A phenylalanine near the end of a helix was the landmark of this site on a bacterial SIS domain-containing protein, with a tyrosine and a glutamate close by.

Target sequence: MLAKAVIAKEAAALDKLASTLDTSFVSAMQIILNCDGHVIFMGVGKSGLIGRKLAATFASLGTPAFFVHAVEAAHGDLGMITSRDVVLIISHSGETDEILKLLPTLMQLSCPLIAITGRPHSRLARTATVHLDTGVREEADPRGLAPTTSATATLVLGDALALALAEARYFTSDAFLKLHAGGSLGQRNAASAQVAA

Starting minibinder, 83 residues: SGLTRPQKLAKFVEENRDKIAAHYRSRGISDEDIQELFDIIAENKDGEEAQIEGLLDLARTTDSAMTSAAALFSLLLLNNMSN

The two are predicted to dock like this:
């Protein structure tokens, strides 16, 4: 009874996530495809475990990525991050203290910031260049003692992003399609942009 | 040119239809799904919001992972069409 109910709640959350896919997902793809460096995952506790898994998935599927722990970043590991990178932060609440303490420093790096949260009005979500909303407002555990549904939704959203990026790179490997997509993918999208038309 | 971004995407697809279709077919996208993708782009060439909504709806509702990826890729192409 309980096991079936948990599975059903998480399946419903994934169906909702799929049905609410929007242009924020495409904006995240665009930012990462324009990236000359790495996607740098950050998260604390269980979100850190998810960030580590997703960094490996991104790298395996052709998007350079690694994980940086928020506490270690505060102690100097931010020197590994440059303006050529994209920072992707996982925080279900969008209010994780260790993350929020880093935001002023991350903003000074001038790299794009992608946030995955379940709280679109949180400080992290409002600060991010792009916010990806998991849509998860409650966990499968009614007491909310551990991340369950939010962790599952974040992993699946990250998997979808990694695979969509891999396919986007495959589509642009065709020389013909590259002619019309190349302005956004890598070195020339800033130079080819036109403000007036 | 004086074309809007959705019109540029529709023109790109129309001018290169067989080539794009062959590429998508090689990725395992069915002829039915390729046609639906092209129809969404062409039918909404005069409204960027409608073209975006049509491509997002295809990406959300298709049972084909490759068709979903192609719809998302079409949105990337749209974002990069120069005005």
């Amino acid at each position: 009874m309980l096991a079936k109910a948990v599975i059903a709640k998480e399946a419903a959350a994934l169906d909702k996530l799929a049905s609410t896919l929007d242009t924020s997902f495409v904006s995240a793809m665009q930012i990462i495809l324009n990236c000359d460096g790495h996607v740098i995952f950050m998260g604390v506790g269980k979100s850190g475990l998810i960030g580590r898994k997703l960094a490996a998935t991104f790298a395996s599927l052709g998007t350079p990525a690694f994980f940086v722990h928020a506490v270690e970043a505060a102690h100097g590991d931010l020197g590994m991050i440059t303006s050529r990178d994209v920072v992707l932060i996982i925080s279900h609440s969008g209010e994780t203290d260790e993350i929020l303490k880093l935001l002023p420093t991350l903003m000074q790096l001038s790299c794009p910031l992608i946030a995955i949260t379940g709280r679109p009005h949180s400080r992290l979500a409002r600060t991010a260049t792009v916010h990806l909303d998991t849509g998860v407002r409650e966990e499968a555990d009614p007491r909310g003692l551990a991340p369950t549904t939010s962790a599952t939704a974040t992993l699946v959203l990250g998997d979808a992003l990694a695979l969509a990026l891999a396919e986007a790179r495959y589509f642009t490997s065709d020389a013909f399609l590259k002619l019309h997509a190349g302005g956004s993918l890598g070195q020339r999208n800033a130079a080819s942009a036109q403000v007036a038309a | 040119s004086g074309l809007t971004r959705p019109q540029k995407l529709a023109k790109f697809v129309e001018e290169n239809r067989d080539k794009i279709a062959a590429h998508y077919r090689s990725r395992g996208i069915s002829d039915e799904d390729i046609q639906e993708l092209f129809d969404i782009i062409a039918e909404n060439k005069d409204g960027e919001e409608a073209q975006i909504e049509g491509l997002l709806d295809l990406a959300r509702t298709t049972d084909s992972a490759m068709t979903s990826a192609a719809a998302l890729f079409s949105l990337l192409l749209l974002n990069n069409m120069s005005n």

Every structure and binding outcome described here came from computation, not experiment.

The binder's first and fourth helices met around that ring, target Phe171. The fourth also covered target Phe25, Val26 and Met29, while the third reached the loop at target Leu21 and Asp22. Each trial mutated the reference, meaning the best binder so far.

## Trial 1: Position 27

Asparagine in place of Arg27 came out behind in the prediction. The first-helix arginine had formed a salt bridge with target Glu167 and lain against Tyr170 and Phe171. Asparagine kept only the Tyr170 contact, probably because it lacked both the charge and the reach.

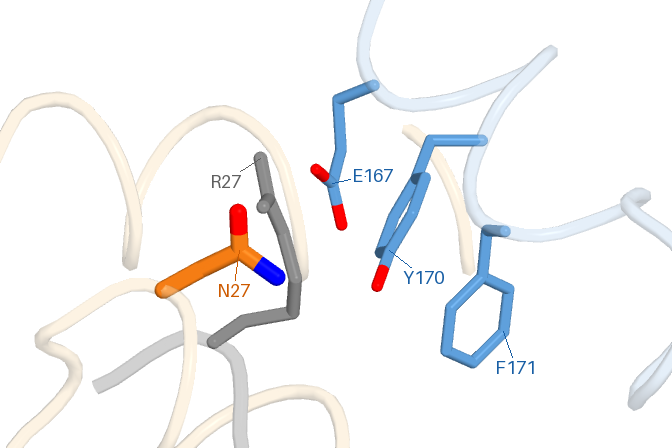
Asparagine (orange) in place of Arg27 (gray), with target Glu167, Tyr170 and Phe171 (blue). These views use one predicted model apiece and draw its polar contacts as dashes; the text counts only contacts that most of the models share.

## Trial 2: Position 56

With tryptophan in place of Leu56, the design came out far behind. The third-helix leucine had rested against target Asp22, whereas the variant could not be placed reliably on the target. The indole may have fitted poorly beside that loop.

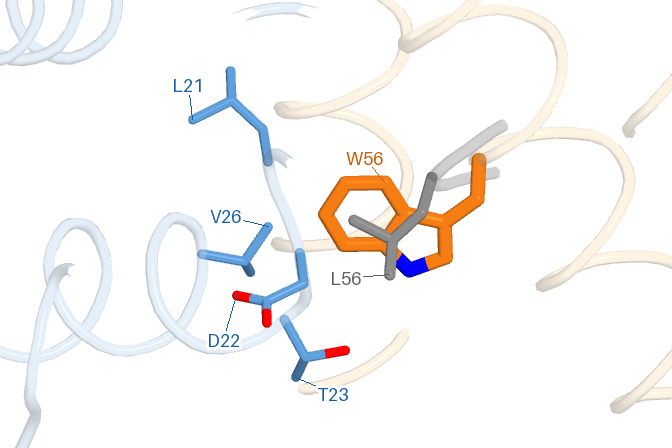
Tryptophan in place of Leu56, near target Leu21, Asp22 and Thr23.

## Trial 3: Positions 12 and 56

Isoleucine in place of Phe12 and lysine in place of Leu56 put the design far behind in the prediction. The first-helix phenylalanine had met target Phe176 and His180, and the leucine Asp22. No dependable complex emerged, and either mutation could have been responsible.

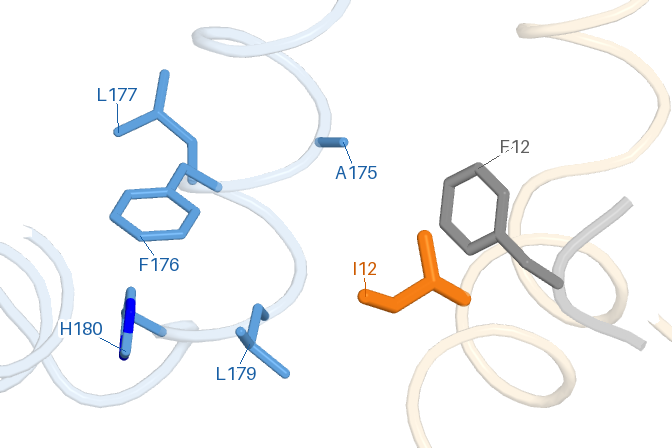
Isoleucine in place of Phe12, near target Phe176 and His180.

## Trial 4: Positions 69 and 77

Glutamate in place of Ala69, with arginine in place of Leu77, came out far behind. On the fourth helix, Ala69 had sat against target Glu167 and Phe171, while Leu77 grazed His180. The variant's position was uncertain, so repulsion between the new glutamate and target Glu167 remained only a plausible explanation.

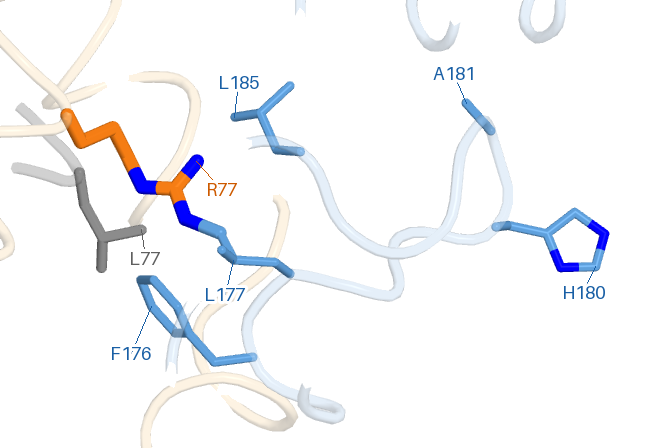
Arginine in place of Leu77, near target Phe176, His180 and Leu185.

## Trial 5: Positions 20 and 23

Leucine in place of Ile20 and tyrosine in place of His23 came out ahead in the prediction, and both first-helix mutations entered the reference. Tyr23 lost histidine's hydrogen bond to target Asp174 but still lay against Tyr170, Phe171 and Asp174, and added Ala175. Leu20 gave up target Phe176 and only brushed Leu179. The larger ring's coverage may have helped, although neither mutation was tested alone.

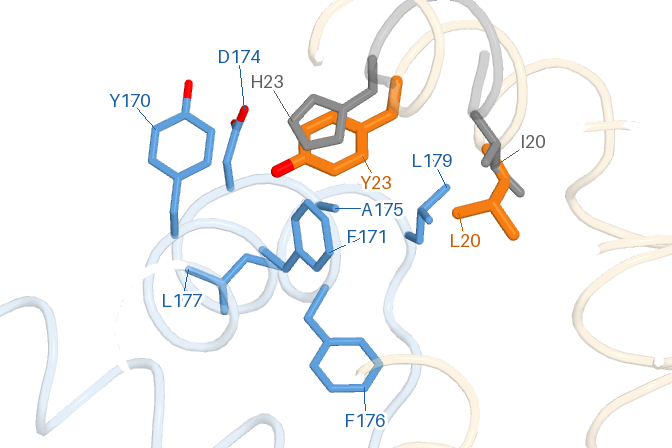
Tyrosine in place of His23 and leucine in place of Ile20, near target Tyr170, Phe171, Asp174 and Phe176.

## Trial 6: Positions 56 and 77

A variant with threonine in place of Leu56 and valine in place of Leu77 came out far behind. Leu56 had contacted target Asp22, and Leu77 had skimmed Ala181 and Leu185. No trustworthy arrangement was found. Both replacements were shorter and beta-branched, which could have compromised packing or helix stability.

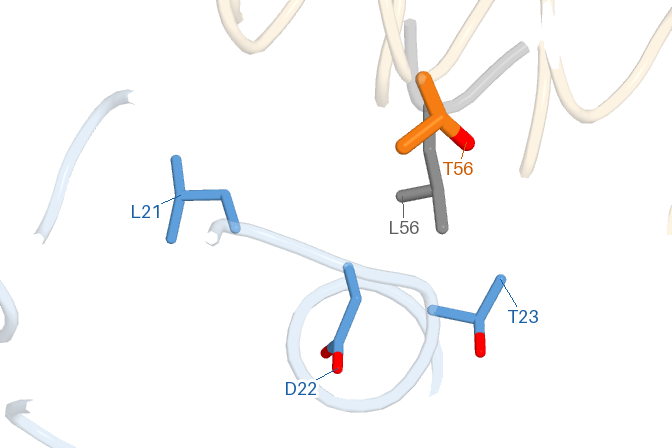
Threonine in place of Leu56, near target Leu21, Asp22 and Thr23.

## Trial 7: Positions 19 and 72

Serine in place of Lys19 and phenylalanine in place of Leu72 left the design behind in the prediction. Position 19 still grazed target Leu179. Phe72 kept target Phe25 and Met29 and added Val26, while binder Leu20 settled against target Leu179. However, binder Tyr23 and Arg60 lost their packing against target Tyr170 and Leu21, respectively, suggesting that local gains came at the expense of the wider fit.

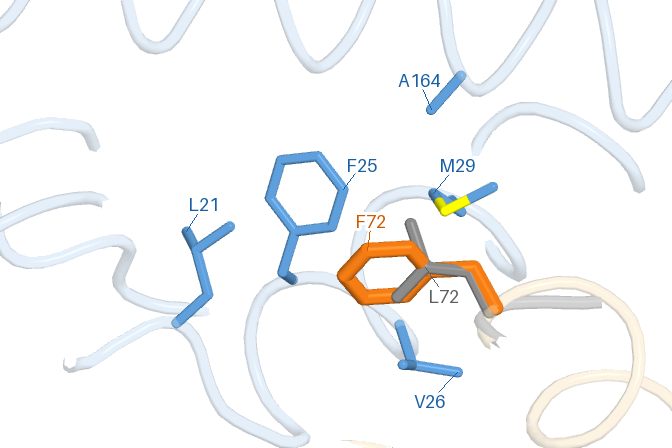
Phenylalanine in place of Leu72, near target Phe25, Val26 and Met29.

## Trial 8: Positions 59, 69 and 73

Methionine in place of Ala59, isoleucine in place of Ala69 and methionine in place of Phe73 together came out far behind. Ala59 had lightly touched target Leu21, Ala69 had abutted Glu167, and Phe73 had met Phe171, Thr172 and Phe176. Crowding at the former alanines was conceivable, but there was no reliable complex to show it.

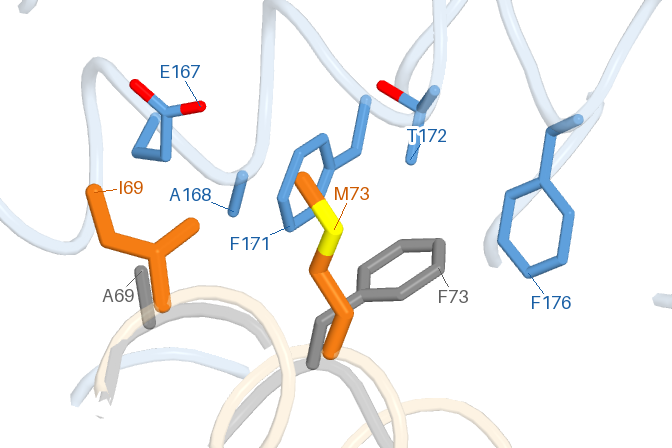
Methionine in place of Phe73 and isoleucine in place of Ala69, overlaid on the earlier pose near target Glu167 and Phe171.

## Trial 9: Positions 64, 73 and 79

Asparagine in place of Ser64, with glutamine in place of both Phe73 and Asn79, came out ahead and became the reference. Loop position 64 made no lasting target contact before or after. Gln73 kept target Phe171 and exchanged Thr172 and Phe176 for Ala168. Gln79 leaned on target Gln30, which asparagine had only brushed. Binder Leu20 and Leu77 also gained contact with target Phe171, so the mutations together may have enclosed that ring better.

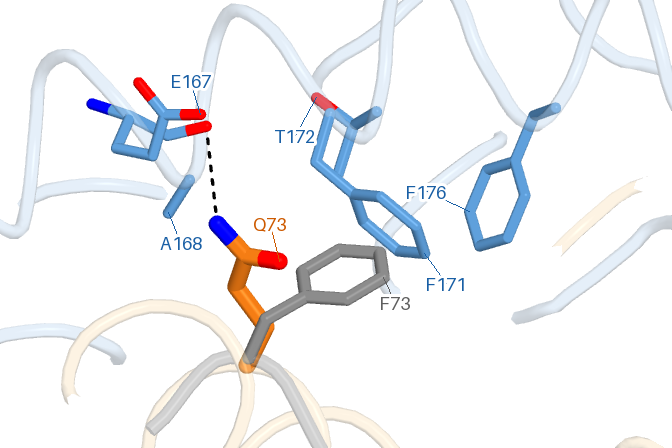
Glutamine in place of Phe73, near target Ala168 and Phe171.

## Trial 10: Positions 19, 77 and 80

Arginine in place of Lys19, alanine in place of Leu77 and valine in place of Asn80 fell far behind in the prediction. Lys19 had touched target Leu179, Leu77 had covered Phe171 and Phe176, and Asn80 had met Leu185 and hydrogen-bonded to Gln30. The variant found no convincing placement. Alanine's short reach or valine's lack of a polar group might have contributed.

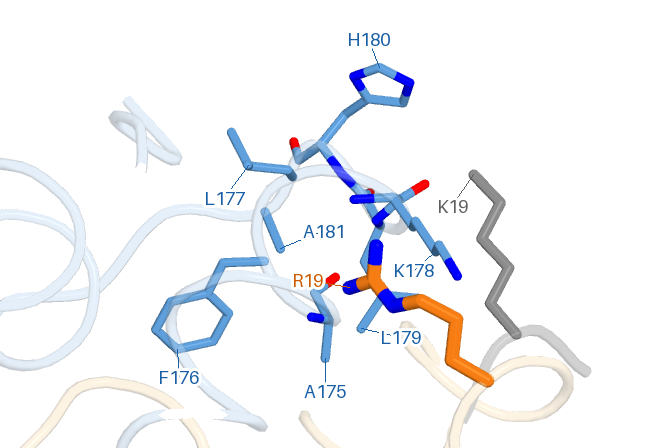
Arginine in place of Lys19, overlaid on the earlier pose near target Lys178 and Leu179.

## Trial 11: Positions 16, 23 and 77

With phenylalanine in place of Asn16, valine in place of Tyr23 and glutamine in place of Leu77, the design came out far behind. Position 16 stayed against target Leu179. Val23 retained target Tyr170 but lost Ala175 and Phe171, including a hydrogen bond to the latter's backbone. Gln77 held neither of leucine's partners, target Phe171 and Phe176. Uncovering Phe171 from two sides was a likely cost.

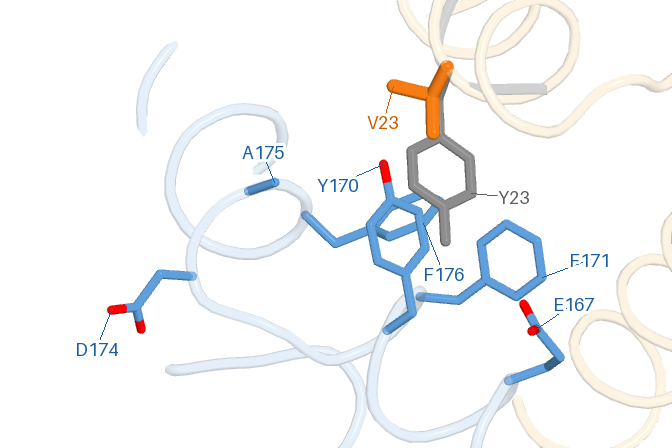
Valine in place of Tyr23, near target Tyr170, Phe171 and Ala175.

## Trial 12: Position 74

Methionine in place of Ser74 came out ahead in the prediction and was carried forward. Neither side chain made steady contact with the target from this fourth-helix position, although binder Phe12 gained contact with target Leu179. The direct contacts did not explain the improvement; better packing within the binder was one possibility.

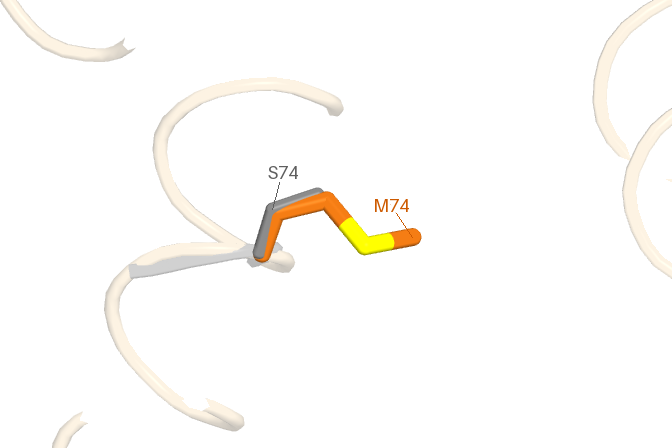
Methionine in place of Ser74, with no target residue near enough to draw.

## Trial 13: Position 60

Serine in place of Arg60 sent the design far behind. From the third helix, arginine had lain along target Ser19 and Leu21 and hydrogen-bonded to their backbones. Serine was probably too short to do the same, and the variant's placement became uncertain.

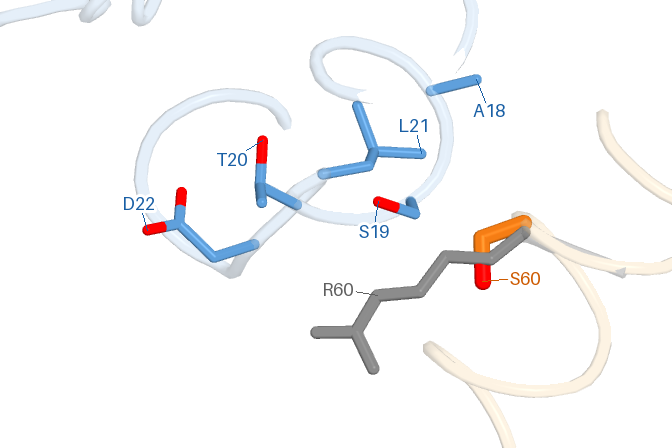
Serine in place of Arg60, overlaid on the earlier pose near target Ser19 and Leu21.

## Trial 14: Position 56

Tyrosine in place of Leu56 came out far behind in the prediction. Leucine had still rested on target Asp22, and again no reliable complex formed without it. Since larger, smaller and charged replacements had all fared badly, the last two alongside other mutations, leucine's particular nonpolar shape seemed to matter.

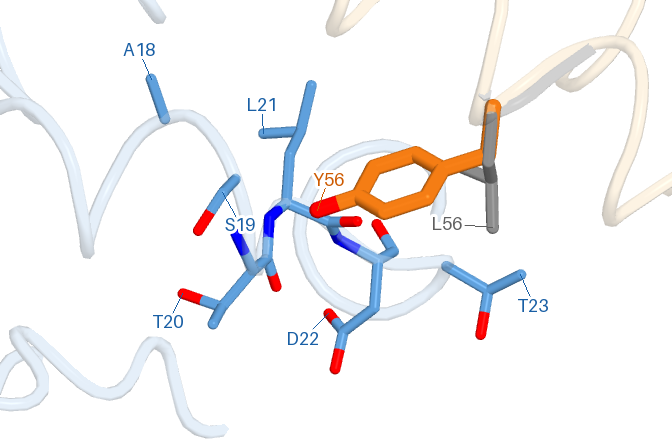
Tyrosine in place of Leu56, overlaid on the earlier pose near target Leu21 and Asp22.

## Trial 15: Positions 73, 79 and 80

Combining histidine in place of Gln73, aspartate in place of Gln79 and serine in place of Asn80 left the design far behind. His73 kept target Phe171 but lost Ala168. Position 79 switched its hydrogen bond from target Ser27 to Gln30, while position 80 lost its own bond to Gln30. Target Phe171 also lost its backbone bond with binder Tyr23 and its contact with binder Leu77, suggesting a disturbance that spread.

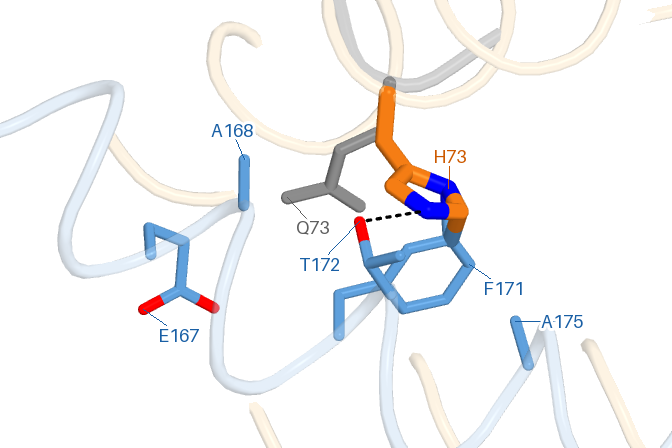
Histidine in place of Gln73, near target Ala168 and Phe171.

## Trial 16: Positions 77 and 80

Glutamine in place of Leu77 and aspartate in place of Asn80 came out behind. Gln77 merely skimmed target Phe171, where leucine had packed. Asp80 left target Gln30 for Gly183, Ser184 and Leu185, hydrogen-bonding to the last two, and binder Gln73 gained a bond to the backbone of target Glu167. The new polar contacts apparently did not repay the losses.

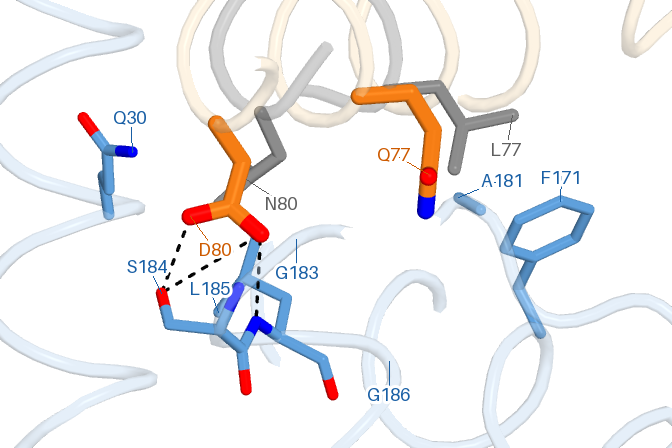
Aspartate in place of Asn80 and glutamine in place of Leu77, near target Gln30, Phe171 and Ser184.

## The resulting design

The best design, from trial 12, carried Leu20, Tyr23, Asn64, Gln73, Met74 and Gln79. It came out far ahead of the start in the prediction, with a confidently modelled interface.

Final sequence: SGLTRPQKLAKFVEENRDKLAAYYRSRGISDEDIQELFDIIAENKDGEEAQIEGLLDLARTTDNAMTSAAALQMLLLLQNMSN

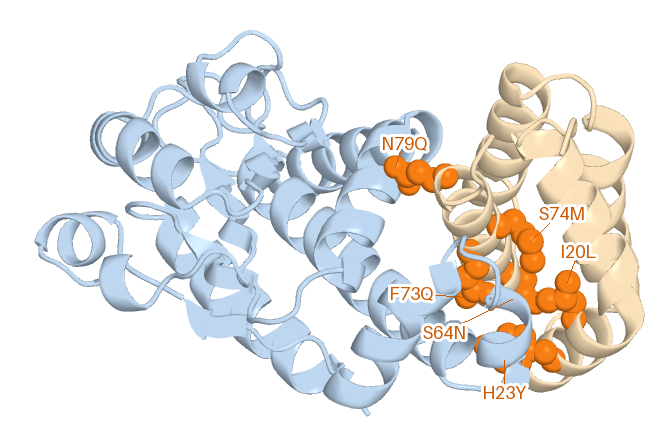
The final complex, with the target pale blue, the binder pale orange and mutated side chains as orange spheres.

The predictions favored surrounding target Phe171 with the binder's aliphatic Leu20 and Leu77, aromatic Tyr23 and Tyr24, and long, neutral Gln73. Binder Leu72, Leu75 and Leu76 covered the nonpolar patch around target Val26 and Met29. Long arginines were preferred at binder position 27, for target Glu167, and position 60, for the target backbone at Ser19 and Leu21. Amides at binder positions 79 and 80 supplied hydrogen bonds to target Ser27 and Gln30.

The predictions most clearly disfavored shortening either arginine or replacing binder Leu56 with an aromatic residue. Enlarging binder Ala69 or replacing Leu77 or Asn80 also looked worth avoiding, although that evidence came only from combined mutations.